# Side-chain substitutions in a minibinder against a PAC domain-containing protein

A tyrosine on one of the target's strands offers a binder both an aromatic ring to lean on and a hydroxyl group for hydrogen bonding. It belongs to a largely hydrophobic surface, bordered by polar loops, on a PAC domain-containing protein from Bilateria.

Target sequence, possibly one domain of the full protein: MNSNFVLGNAQVQSLYPIVYCSDGFCELTGFARGELMQKSCRCHFLYGSDTSESLTTQIQKALDERQEFKTECILYKKGGDQFWCLLDIVPIKNEKGEVVLFLVSHKDITETKKDQQDQGGHGQDSDTGERGREREVRMKGKWERGVGGRGREIH

Starting design, a helical minibinder of 64 residues: PPVTVAAIYRHYERLRERNGGDALVAVDQLKDMRTTFAEQGTDSFARATERAIPLAERDARARQ

The two are predicted to dock like this:
């Protein structure tokens, strides 16, 4: 059973540094544990050209507000390979209700995305296009090209 | 606030759920966490994890 996650230290604002990463996370992403310690548990080192520009801000806000946050996003392995990720952030509380750790999970859902594409049926896609909640937390389909004008590979 | 045994134990419970209820795999994950925390010098995390492991082992034994 694979678990692809990091734990962030919720006690160190605003960095929330990685204090543990699972073997599965390292295998998925290609990064060694030693490379990752003390970087932010936002895992911004996984970002690339098709990653939503707002993702890091959405994650930072969820961490600062101690909120659960879940989104599907495009991320990149150390070697540059793209993958679809179900990103899931869960605050872990002590017995007093204080958040002491963030569990940040990275599930590779690329095969699920391929299966949806291979299913190929029209009609079904039209019904699912209105799932607006994921639209708000994943790649912003309508973000504008910024100054510099080169980030349009992702929609 | 510092990491507590309760927080690590709640994390064990989530690991157990993710592993389809396989408590032994979740206990092994806690042991890996203990080693990692000790290697990076985060003694409070290492101590909390060390104390949570027997509780997780008791839970795992009860489920067999």
């Amino acid at each position: 059973m694979n678990s692809n996650f990091v734990l962030g230290n919720a006690q160190v604002q605003s960095l929330y540094p990685i204090v543990y990463c699972s073997d599965g996370f390292c295998e998925l992403t290609g990064f060694a544990r030693g490379e990752l310690m003390q970087k932010s548990c936002r895992c911004h080192f996984l970002y690339g050209s098709d990653t939503s520009e707002s993702l890091t801000t959405q994650i930072q806000k969820a961490l600062d507000e101690r909120q659960e946050f879940k989104t599907e996003c495009i991320l990149y392995k150390k070697g540059g390979d793209q993958f679809w990720c179900l990103l899931d952030i869960v605050p872990i509380k002590n017995e007093k209700g204080e958040v002491v750790l963030f569990l940040v999970s990275h599930k590779d859902i690329t095969e699920t995305k391929k299966d949806q594409q291979d299913q190929g049926g029209h009609g079904q896609d039209s019904d699912t296009g209105e799932r607006g909640r994921e639209r708000e937390v994943r790649m912003k389909g309508k973000w504008e090209r910024g100054v510099g004008g080169r980030g349009r590979e992702i929609h | 606030p510092p990491v507590t045994v309760a927080a690590i134990y709640r994390h064990y419970e989530r690991l157990r759920e993710r592993n389809g209820g396989d408590a032994l795999v979740a206990v092994d994950q806690l042991k890996d966490m203990r080693t990692t925390f000790a290697e990076q010098g985060t003694d409070s995390f290492a101590r909390a994890t060390e104390r949570a492991i027997p509780l997780a082992e008791r839970d795992a034994r009860a489920r067999q």

Every structure and binding effect described here is computed rather than measured.

The binder's first helix lies across target F5, L7, V90, I92 and L103, while its second covers target V19 and the tyrosine, Y20. Each variant is made from the running best and compared with it, beginning with the starting design.

## M to I at position 33

Substituting M to I at position 33 makes the modelled interaction weaker. In the binder's second helix, M33 rests against target L7 and Y20. Isoleucine is also hydrophobic but branches near the backbone, so it may adapt less easily. The variant cannot be placed reliably on the target, and the starting design stays.

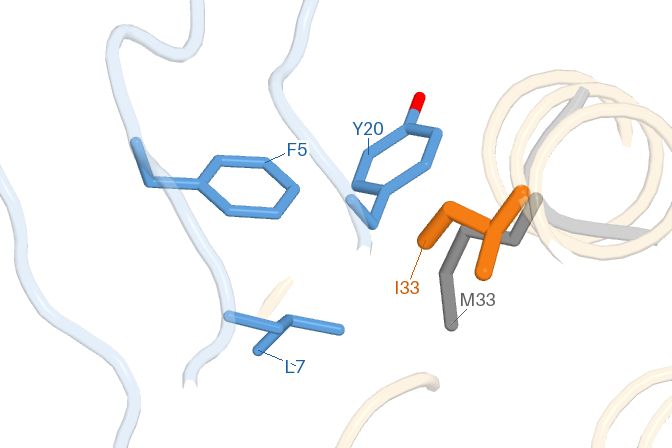
M to I at position 33, overlaid on the earlier pose, with the old side chain gray, the new one orange and target F5, L7 and Y20 blue. Each close-up shows one of several predicted models, with close polar atoms joined by dashes; some don't hold up in repeat predictions, and the text doesn't count them.

## M to F at position 33

The calculation strongly disfavors M to F at position 33. No dependable binding arrangement emerges, but a rigid ring may be too bulky for the space methionine fills beside target L7 and Y20.

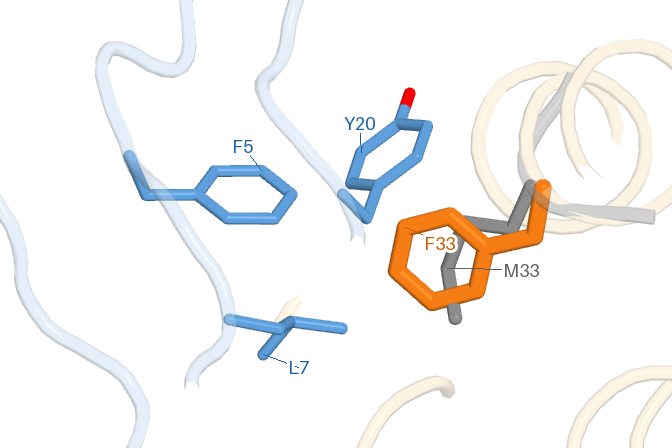
M to F at position 33, overlaid on the earlier pose beside target F5, L7 and Y20.

## M to I at position 33 and S to E at position 44

Together, M to I at position 33 and S to E at position 44 are expected to hurt greatly. Binder S44, in the third helix, has no consistent target contact to lose. The pair fares worse than isoleucine alone, suggesting a cost for glutamate in this setting, but with the placement uncertain, the contacts do not explain it.

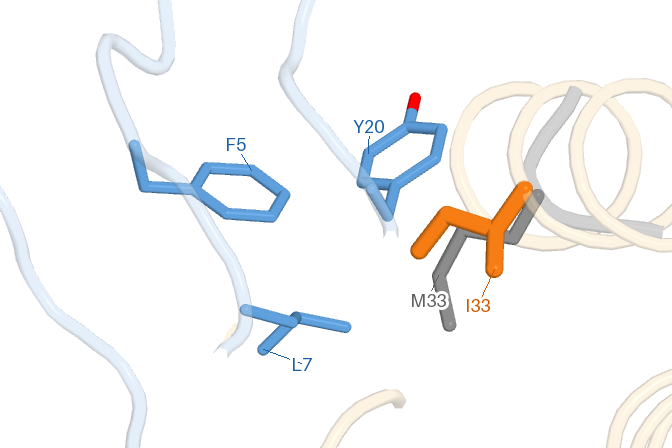
M to I at position 33 in the double variant, overlaid on the earlier pose near target F5, L7 and Y20.

## M to V at position 33

With M to V at position 33, the modelled interaction gets much weaker. Valine is branched like isoleucine and smaller still, so it may fail to reach both target L7 and Y20. The model offers no trustworthy structure to check this against.

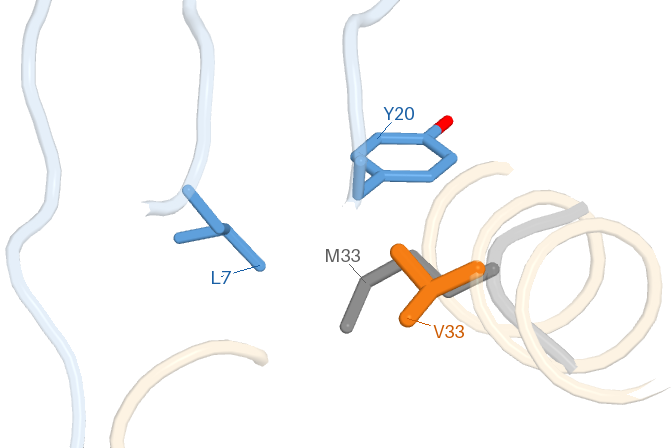
M to V at position 33, overlaid on the earlier pose next to target L7 and Y20.

## T to D at position 36

Changing T to D at position 36 is expected to hurt. This second-helix threonine touches target Y20 and hydrogen-bonds to target R33. Aspartate could in principle pair with that arginine, but it lacks threonine's methyl group and its charge is costly to bury, which may matter more. Where the variant sits is unresolved.

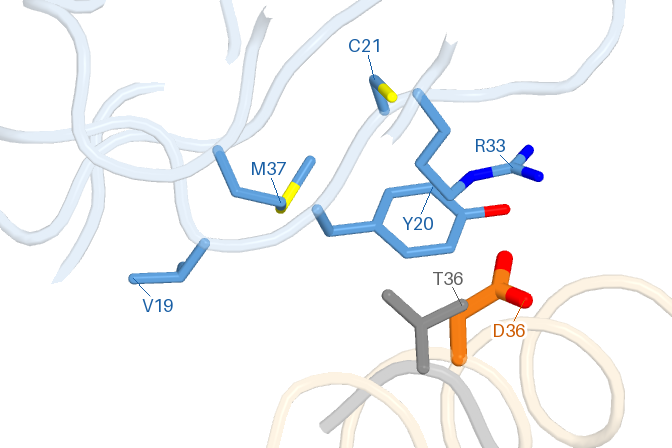
T to D at position 36, with target V19, Y20, R33 and M37.

## R to L at position 18 and M to I at position 33

Combining R to L at position 18 with M to I at position 33 makes the modelled interaction stronger, and both substitutions enter the running best. In the first helix, R18 touches target L103 and hydrogen-bonds to target S105, whereas L18 nestles against both. Binder I33 keeps the contacts with target L7 and Y20 and adds F5.

Elsewhere, hydrogen bonds form from the binder's P2 backbone to target N94 and from binder Q29 to target S3. Binder H11 loses touch with target F5 and I92, and binder F37 with target Y20. Since I33 alone is disfavored, the comparison points to leucine as helpful in its presence, perhaps because a nonpolar side chain suits this strand surface. Leucine is not tested with M33.

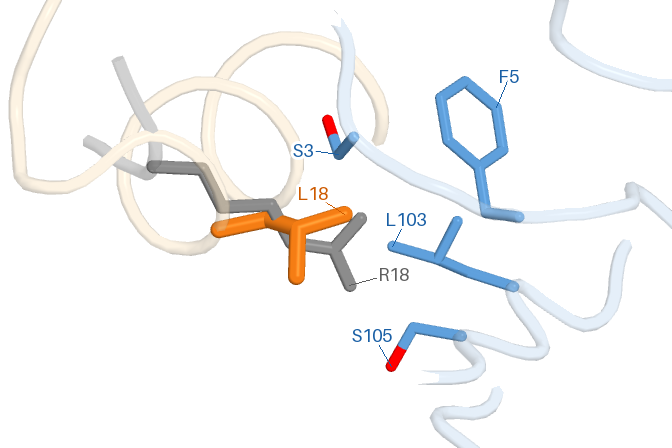
R to L at position 18, with target S3, F5, L103 and S105.

## T to M at position 36

The substitution T to M at position 36 is strongly disfavored by the calculation. In the running best, threonine still lies against target Y20. The longer methionine may crowd that spot, although its contacts cannot be assigned with confidence.

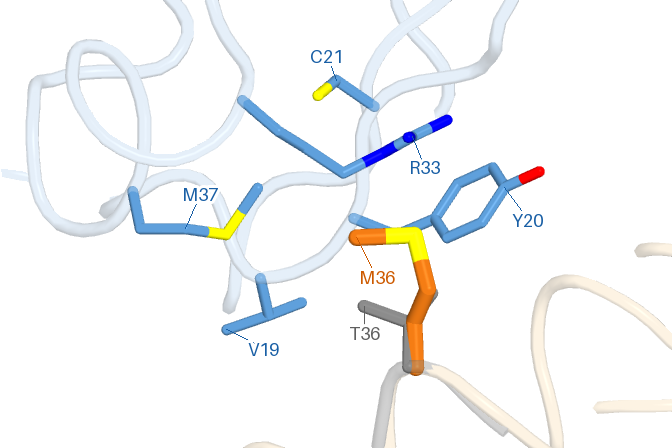
T to M at position 36, near target V19, Y20, R33 and M37.

## P to I at position 1

The modelled interaction weakens with P to I at position 1. At the binder's N-terminal tip, either residue makes a backbone hydrogen bond to target Q11 and touches target Q11, E98 and V100. These unchanged contacts do not explain the difference, and proline stays.

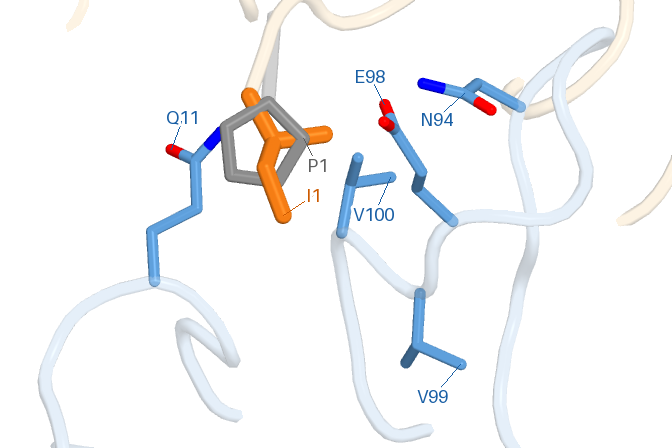
P to I at position 1, beside target Q11, E98 and V100.

## T to F at position 36

A large loss in predicted binding follows T to F at position 36. Threonine's contact with target Y20 gives way to an uncertain placement of the whole binder. With aspartate, methionine and phenylalanine all disfavored, this position seems to suit a small, uncharged side chain.

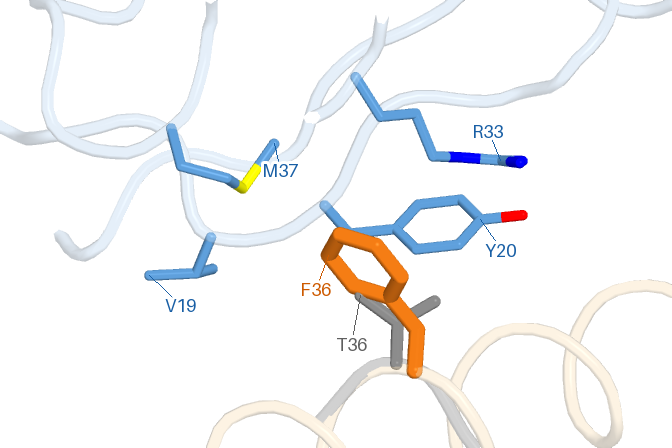
T to F at position 36, with target V19, Y20, R33 and M37.

## T to S at position 4 and H to Y at position 11

Pairing T to S at position 4 with H to Y at position 11 is expected to hurt severely. Binder T4, in the opening loop, touches and hydrogen-bonds to target E95, while H11, in the first helix, sits on target L7 and L103. Serine gives up a methyl group and tyrosine needs more room. Either could be responsible, and the variant has no reliable structure.

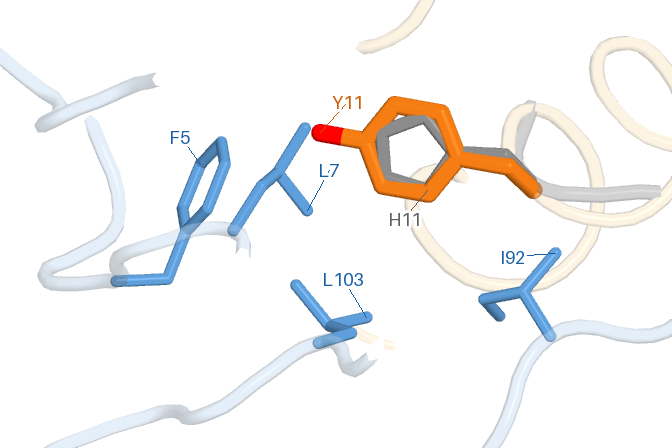
H to Y at position 11, overlaid on the earlier pose among target F5, L7, I92 and L103.

## L to H at position 18

After L to H at position 18, the modelled interaction is much weaker. Leucine lies against target L103 and S105, but the histidine variant finds no well-defined placement. A polar ring may suit this patch poorly, consistent with the earlier preference for leucine over arginine.

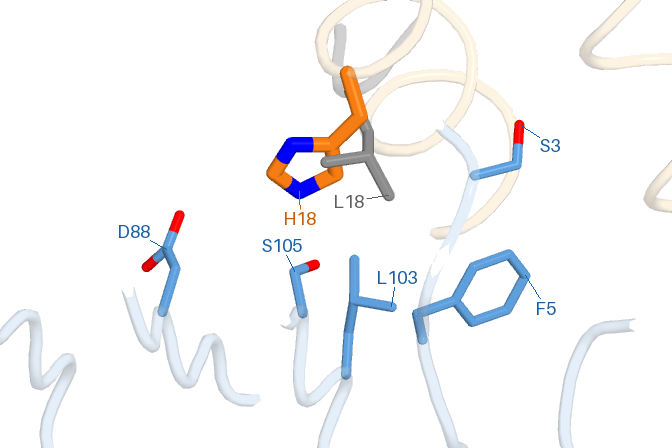
L to H at position 18, near target F5, D88, L103 and S105.

## F to G at position 45

The calculation heavily disfavors F to G at position 45. From the third helix, phenylalanine reaches target N9 and L101. Glycine removes that side chain and tends to loosen helices, so both packing and folding may suffer. How this variant would dock is unclear.

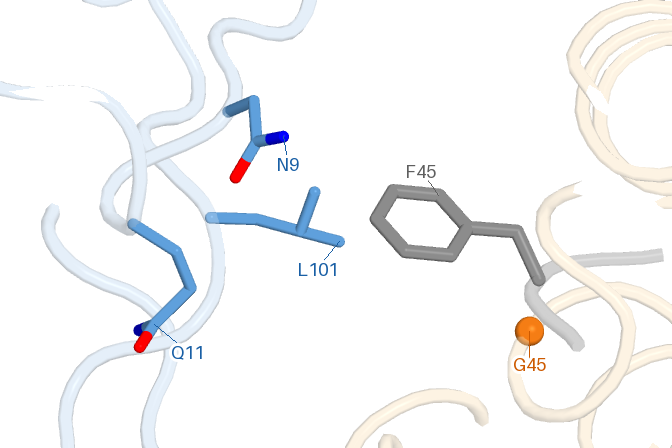
F to G at position 45, with target N9, Q11 and L101.

## N to D at position 19

Substituting N to D at position 19 weakens the modelled interaction. The first-helix asparagine hydrogen-bonds to target S3, whereas aspartate only grazes target N2, S3 and K107. Binder Q29 also loses its bond to target S3 and binder L18 its contact with target L103, though binder H11 regains target I92. Aspartate's side chain cannot donate a hydrogen bond as the amide can, which may unsettle this edge.

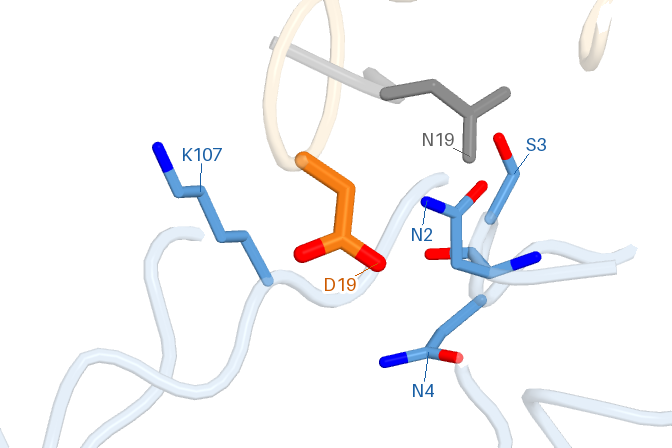
N to D at position 19, with the old binder overlaid on the new pose near target N2, S3 and K107.

## L to W at position 18 and Q to M at position 40

The variant with L to W at position 18 and Q to M at position 40 is strongly disfavored by the calculation. Beforehand, binder L18 meets target L103 and S105, and Q40, in the second helix, meets target M37. Tryptophan may be too large, and methionine lacks glutamine's polar amide. The new contacts are uncertain, and the two effects cannot be separated.

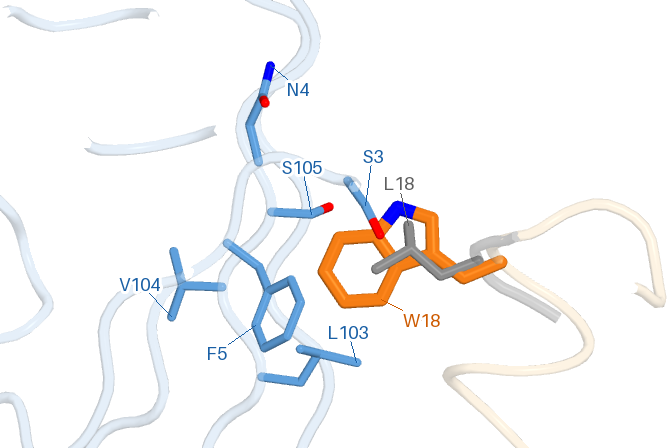
L to W at position 18, overlaid on the earlier pose beside target S3, F5, L103 and S105.

## L to M at position 15

Changing L to M at position 15 is expected to hurt a great deal. Both side chains reach from the first helix to target F5, so the contacts leave this result unexplained. Possibly the branched, less flexible leucine fits the ring better.

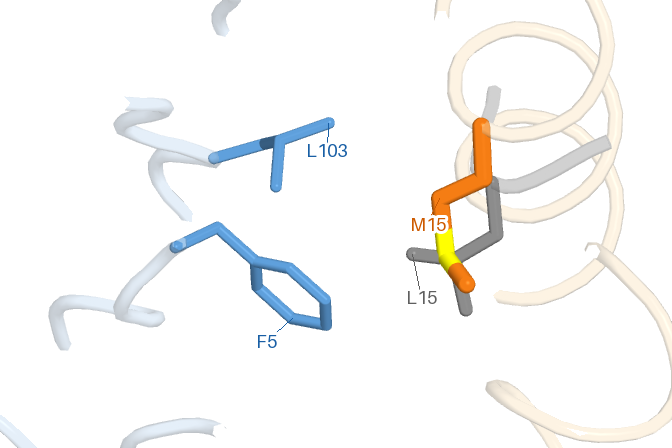
L to M at position 15, with target F5 and L103.

## R to E at position 14

The calculation favors R to E at position 14, and this variant becomes the running best. Arginine, in the first helix, lies against target V90 and L103; glutamate keeps V90 and exchanges L103 for I92. No salt bridge appears despite the charge reversal. The shorter side chain may fit these hydrophobic residues better, though a longer-range electrostatic effect is also possible.

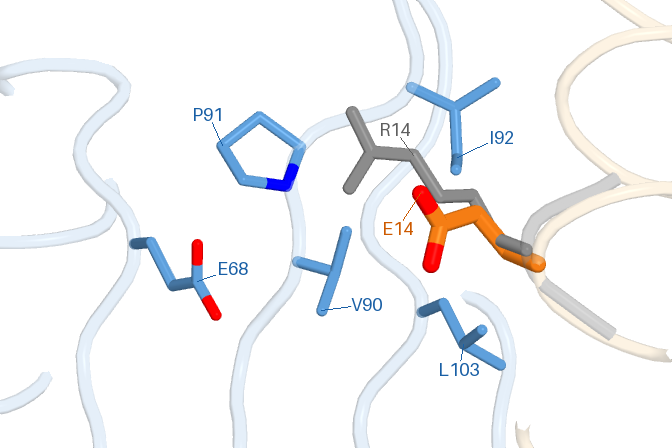
R to E at position 14, near target V90, I92 and L103.

## R to K at position 10

With R to K at position 10, the modelled interaction becomes far weaker. The first-helix arginine hydrogen-bonds to the backbone of target K93 and N94, while lysine merely brushes K93. A new bond from binder Q40 to target Q38 does not compensate. Because the charge is preserved, the likely loss is arginine's reach and its broad group of hydrogen-bond donors.

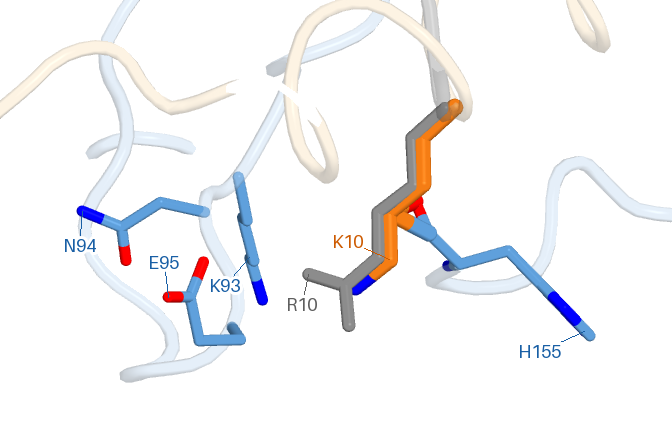
R to K at position 10, beside target K93, N94 and E95.

## T to L at position 42

The substitution T to L at position 42 is expected to help greatly, and it joins the running best. Threonine, in the loop between the second and third helices, makes no lasting target contact, but leucine reaches target V19. Binder F37 gains contact with target L101, and binder Q40 hydrogen-bonds to target Q38 and the backbone of target V19. Binder D32 also no longer lies close to the like-charged target D23. Leucine plausibly extends the hydrophobic interface and helps its neighbors settle.

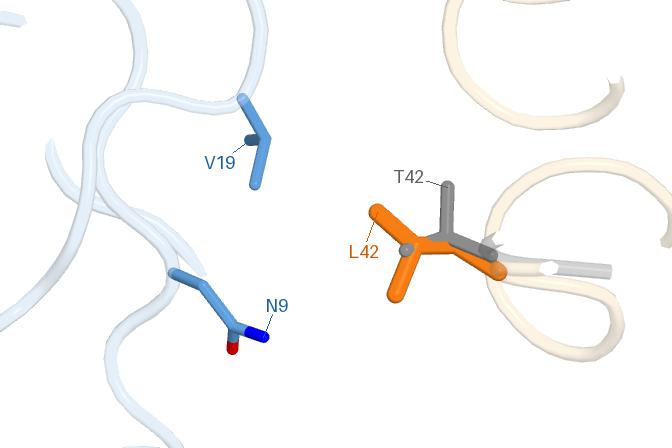
T to L at position 42, with target N9 and V19.

## The resulting design

The best design overall carries R to E at position 14, R to L at position 18, M to I at position 33 and T to L at position 42. The calculation strongly favors it over the start and predicts its interface with confidence.

Final sequence: PPVTVAAIYRHYEELRELNGGDALVAVDQLKDIRTTFAEQGLDSFARATERAIPLAERDARARQ

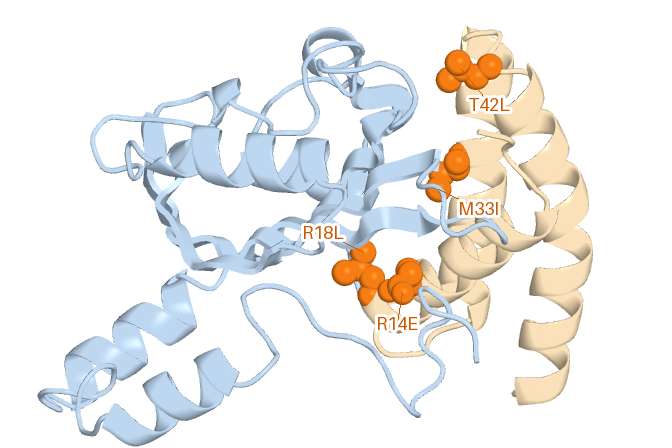
The whole final complex, with the target pale blue, the binder pale orange and the side chains that differ from the start as orange spheres.

## What this target wants from a binder

The predictions favor medium-sized hydrophobic side chains over the target's strands. Binder L15 and L18 gather around target F5, binder I33 spans target F5, L7 and Y20, and binder L42 covers target V19. Isoleucine at position 33 is supported only in the company of L18. Binder F37 and F45 add aromatic packing at target L101, while binder H11 and E14 together cover target L7, V90 and I92.

Around this core, the predictions favor particular hydrogen-bonding groups: arginine at binder position 10 for the backbone of target K93 and N94, and a neutral amide at position 19 for target S3. Binder T4, Q29, D32 and Q40 supply further modelled hydrogen bonds. Small, uncharged threonine is preferred at binder position 36 beside target Y20, and proline over isoleucine at position 1.

The calculation argues against phenylalanine or valine at binder position 33, bulky residues or aspartate at 36, histidine at 18, aspartate at 19 and glycine at 45. Even close chemical relatives call for caution, since lysine at position 10 and methionine at position 15 are each predicted to weaken binding sharply.